The binder covers a patch of strands on large ribosomal subunit protein bL17, where hydrophobic side chains lie among lysines and an arginine, together with a neighbouring charged loop and the acidic stretch beyond it. The binder is an antibody Fv, and numbering is sequential along each chain.

Target: MRHGNGLRKLNRTSSHRLAMLRNMSNSLLEHEVIKTTLPKAKELRMVVEPLITLGKKDNLANRRLAFNRTRDRDIVTKLFTELGPRYATRPGGYLRILKFGFRHGDNAPMALVELVDRPEVEETAVVAE

Starting design: VH: QVQLQESGPGLVKPSETLSLTCTVSGFPLTRFSLHWVRQAPGKGLEWLGVIINGRVDVYNTPFTSRLTISVDTSKNQFSLKLSSVTAADTAVYYCARVGSHALKHWGQGTLVTVSS VL: EIVLTQSPDFQSVTPKEKVTITCRASQSLSIYLHWYQQKPDQSPKLLIKHISTLESGIPSRFSGSGSGTDFTLTINSLEAEDAATYYCQQSEEFPFTFGQGTKLEIK

All structures and outcomes here are computed, so every statement about binding is a prediction rather than a measurement. Each variant is made from, and compared with, the best design so far, called the template.

## Variant 1: light-chain E93D

Light-chain E93D, in CDR-L3, ranks slightly better and becomes the template. Both acids rest against target K99, but the shorter aspartate also hydrogen-bonds to its backbone, which may explain the small gain.

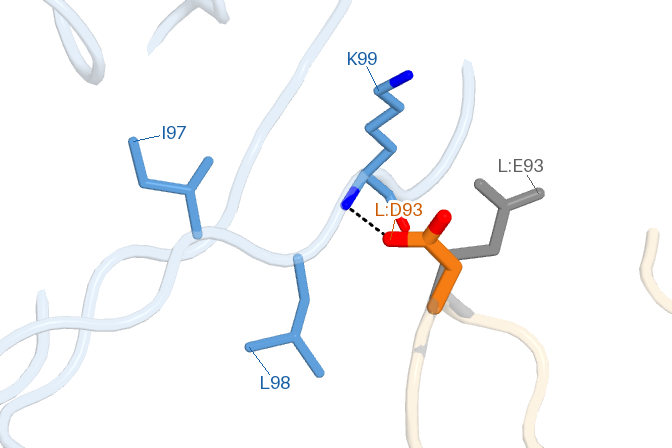
Light-chain E93D, with the old side chain gray, the new one orange, and target I97, L98 and K99 blue. The close-ups each come from a single predicted structure, whose polar contacts are dashed; the discussion ignores those that don't recur across predictions.

## Variant 2: heavy-chain G99S

Heavy-chain G99S, in CDR-H3, leaves the prediction about level and is not kept. Glycine has no steady contact, whereas serine hydrogen-bonds to target E123. Heavy-chain K104 meanwhile switches its salt bridge from target E120 to E123, suggesting that contacts are rearranged with little net benefit.

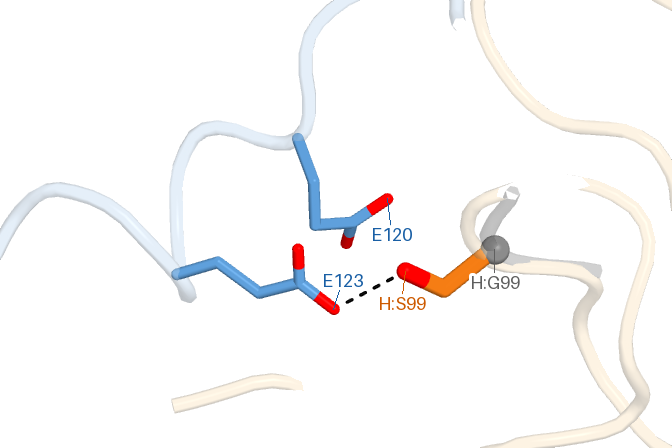
Heavy-chain G99S with target E120 and E123.

## Variant 3: light-chain F96I

Light-chain F96I, in CDR-L3, is predicted to weaken binding, so phenylalanine stays. The ring lies against target L98, which the smaller isoleucine apparently cannot reach. The pose shifts, and CDR-H2 loses contacts with target K35, F100 and L112.

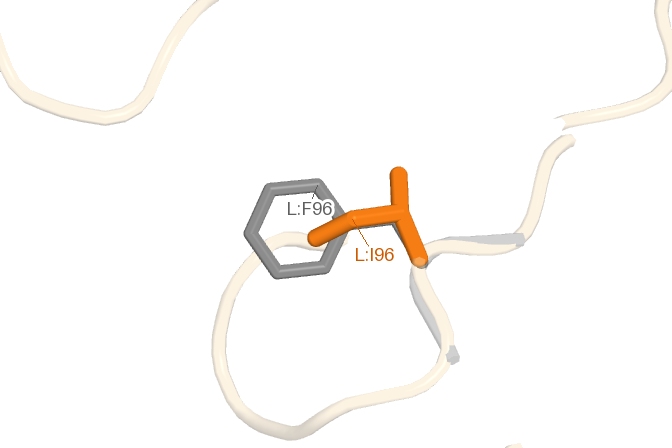
Light-chain F96I, with the old binder laid onto the new pose.

## Variant 4: light-chain Y32W

Light-chain Y32W, in CDR-L1, ranks about the same, and the template stands. Either ring lies against target R96, as suits an aromatic face beside a flat, positive group. New contacts near the target's C-terminus accompany losses at target V33, K35 and F100.

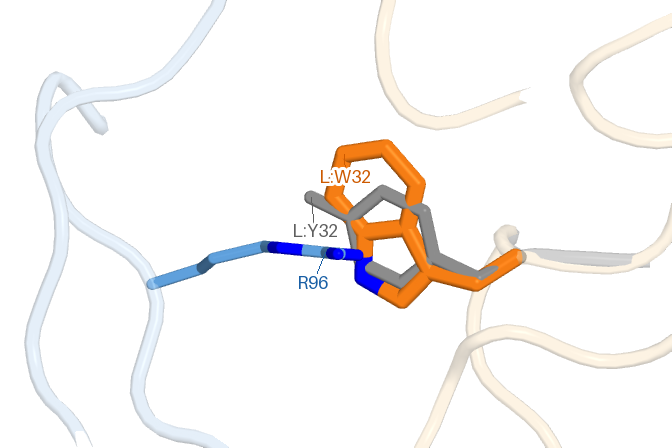
Light-chain Y32W with target R96, the old binder overlaid on the new pose.

## Variant 5: heavy-chain R31Q

Heavy-chain R31Q, in CDR-H1, comes out roughly even and is set aside. Arginine forms a salt bridge with target E82 but sits near the like charge of target R86. Glutamine only grazes target R118 in a shifted pose, so losing an attraction and a repulsion together may cancel out.

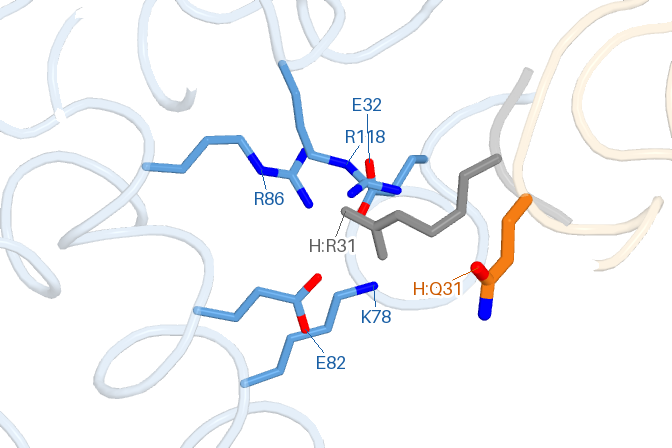
Heavy-chain R31Q with target E32, K78, E82, R86 and R118.

## Variant 6: light-chain Y32T

With light-chain Y32T, the Fv is predicted to bind far more weakly, and tyrosine is retained. The variant cannot be placed on the target with confidence. Since tryptophan is tolerated here, the likely cause is that threonine lacks a broad ring to cover target R96.

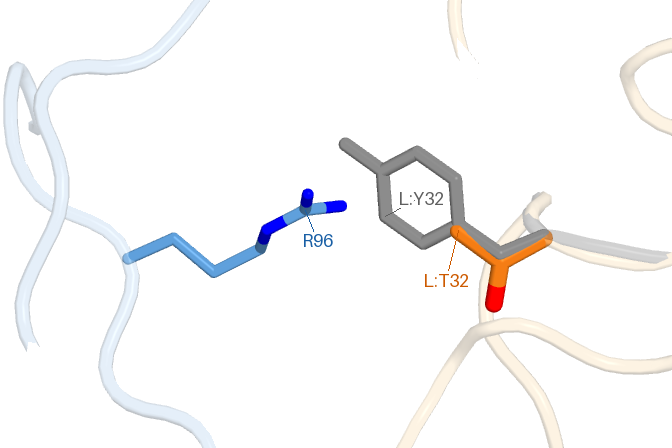
Light-chain Y32T with target R96, the old binder overlaid on the new pose.

## Variant 7: heavy-chain R31D

Heavy-chain R31D makes little difference to the ranking and is not adopted. Aspartate gives up arginine's interactions with target E82 and R86 and merely brushes target V121. Positive, neutral and negative side chains fare alike, so this position seems to contribute little.

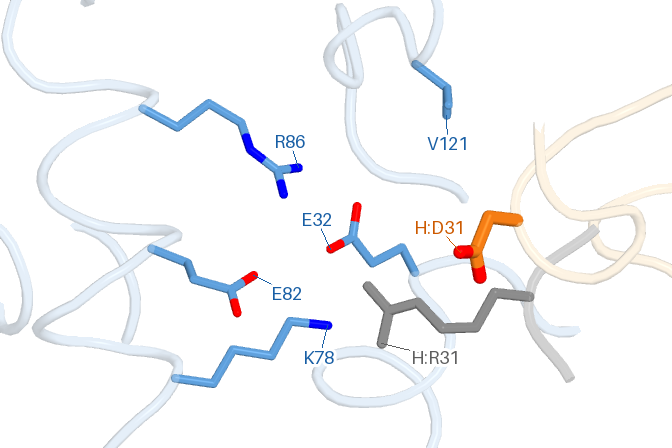
Heavy-chain R31D with target E32, K78, E82, R86 and V121.

## Variant 8: heavy-chain K104H

Heavy-chain K104H, in CDR-H3, probably ranks worse, and lysine stays. Lysine lies along target E120 and forms a salt bridge with it, while the shorter, mostly neutral histidine holds no steady contact. Losing that charge pair is a plausible cost.

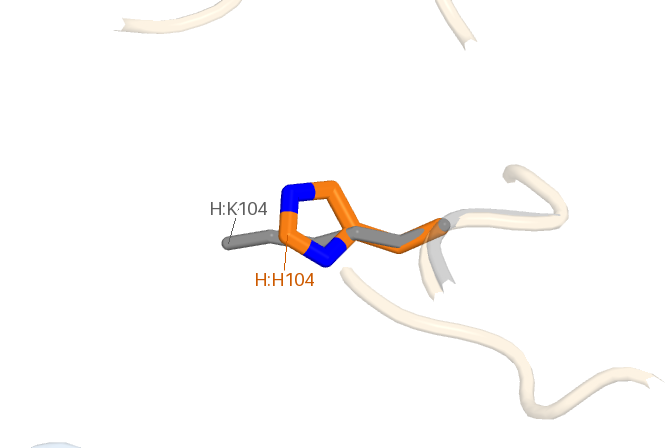
Heavy-chain K104H, with the old binder laid onto the new pose.

## Variant 9: heavy-chain F32H and V58I

Heavy-chain F32H in CDR-H1 and V58I in CDR-H2 together come out ahead in the prediction, and both enter the template. Histidine meets target E120, where phenylalanine had no lasting contact. Isoleucine keeps valine's contact with target F100 and, being larger, also reaches target L112. Elsewhere, heavy-chain N53 and R97 gain hydrogen bonds to the target's loop. Either replacement could be responsible.

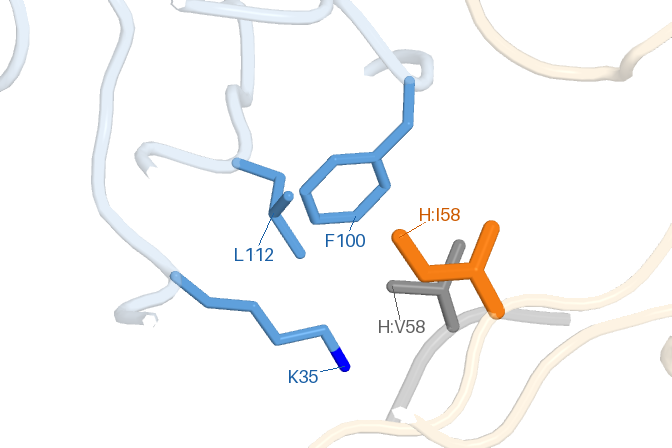
Heavy-chain V58I with target K35, F100 and L112.

## Variant 10: light-chain E92Q

Light-chain E92Q, in CDR-L3, is predicted to strengthen binding and is carried forward. Glutamate only skims target L98, and the neutral glutamine does little more at target I97 and L98. Heavy-chain R97 and H101 actually lose hydrogen bonds, so the contacts do not explain the gain.

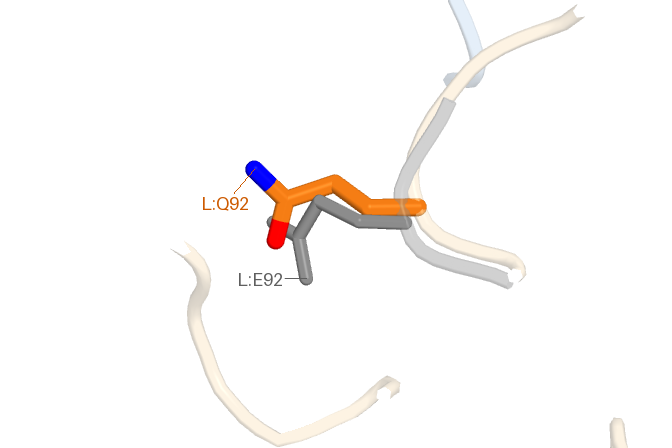
Close-up of light-chain E92Q.

## Variant 11: heavy-chain N53D and R55N

Heavy-chain N53D and R55N, both in CDR-H2, are expected to help as a pair and join the template. At position 53, asparagine touches target V33 and hydrogen-bonds to the backbone of target H31, whereas aspartate forms a salt bridge with target R118. Position 55 gives up its contact with target H31, and heavy-chain S33 loses its hydrogen bond to target R118. A less positive CDR may suit that arginine, but neither replacement is tested alone.

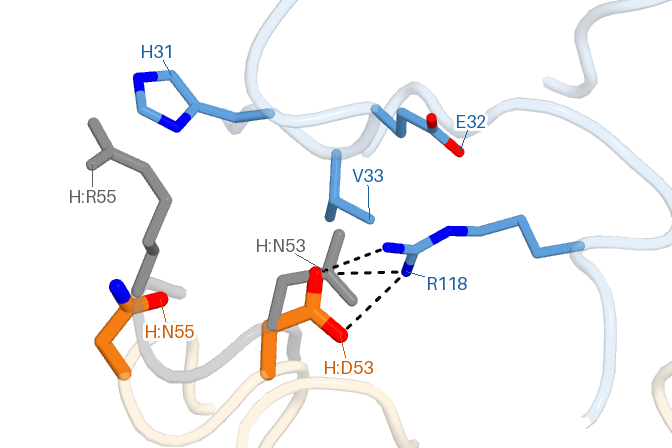
Heavy-chain N53D and R55N with target H31, E32, V33 and R118.

## Variant 12: light-chain D93W

Light-chain D93W comes out behind in the prediction and is dropped. Tryptophan still lies against target K99 but loses the hydrogen bond to its backbone. Glutamate also lacked that bond, which supports a preference for a short acceptor. The salt bridge from heavy-chain D57 to target K35 disappears too.

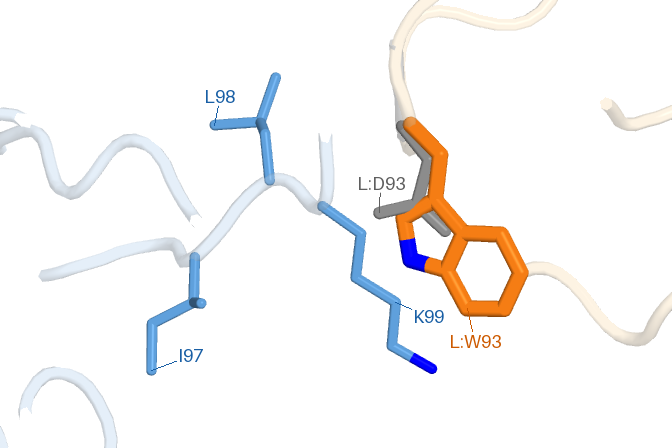
Light-chain D93W with target I97, L98 and K99.

## Variant 13: heavy-chain D53N and G99S

Heavy-chain D53N with G99S ranks about level, leaving the template unchanged. Asparagine trades the salt bridge for hydrogen bonds to target R118 and the backbone of target H31. Serine hydrogen-bonds to target E120, which glycine hardly reaches, while heavy-chain K104 again loses its bridge there. The charge at position 53 may therefore be dispensable, unless serine masks its loss.

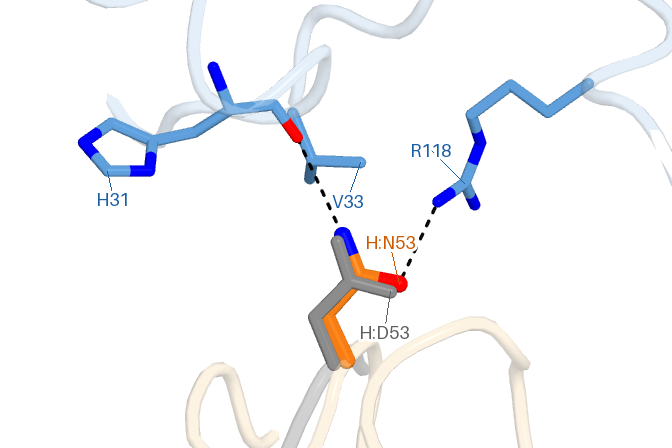
Heavy-chain D53N with target H31, V33 and R118.

## Variant 14: heavy-chain V98H and light-chain F94H

Heavy-chain V98H in CDR-H3 with light-chain F94H in CDR-L3 is expected to hurt greatly, and neither is kept. Light-chain H94 preserves phenylalanine's contacts with target L98, K99, F100 and L112, but puts a polar ring on a hydrophobic patch. Heavy-chain position 98 loses its faint contact with target E120, and heavy-chain H101 no longer rests on target R96 and V116. Buried polarity, a disturbed CDR-H3 or both could account for the drop.

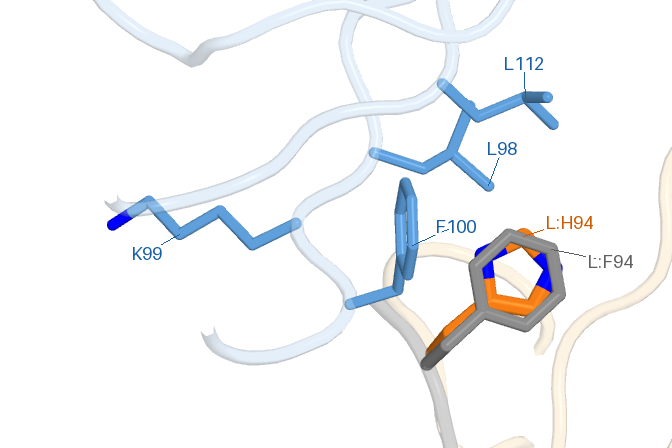
Light-chain F94H with target L98, K99, F100 and L112.

## What the predictions favor

The best design is variant 11, which ranks far better than the start and has a confidently predicted interface. It carries heavy-chain F32H, N53D, R55N and V58I, with light-chain E92Q and E93D.

Final design: VH: QVQLQESGPGLVKPSETLSLTCTVSGFPLTRHSLHWVRQAPGKGLEWLGVIIDGNVDIYNTPFTSRLTISVDTSKNQFSLKLSSVTAADTAVYYCARVGSHALKHWGQGTLVTVSS VL: EIVLTQSPDFQSVTPKEKVTITCRASQSLSIYLHWYQQKPDQSPKLLIKHISTLESGIPSRFSGSGSGTDFTLTINSLEAEDAATYYCQQSQDFPFTFGQGTKLEIK

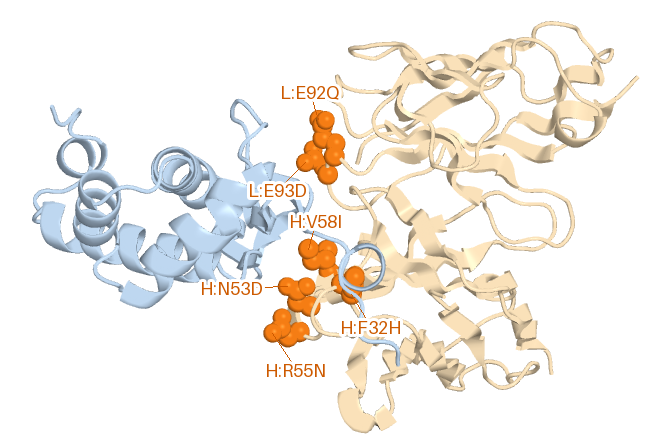
The final complex, with the target pale blue, the binder pale orange and side chains that differ from the start as orange spheres.

The predictions favor hydrophobic cover for target V33, L98, F100 and L112, supplied by light-chain F94 and F96 and heavy-chain I52 and I58. Around that core, the light chain does best with an aromatic ring at 32 against target R96, neutral glutamine at 92, and aspartate at 93 for the backbone of target K99.

At the rim, the favored design pairs opposite charges: heavy-chain D57 with target K35, heavy-chain D53 with target R118, and heavy-chain R97 and K104 with target E120, which heavy-chain H32 also touches. Heavy-chain I52, D57 and R97 are never varied, so their roles rest on modelled contacts alone, while heavy-chain position 31 tolerates either charge.

The predictions disfavor trading the rings at light-chain 32 or 96 for smaller side chains, adding bulk at light-chain 93, combining histidines at light-chain 94 and heavy-chain 98, and probably histidine at heavy-chain 104. Extra contacts with the target's acidic tail do not by themselves signal a better design.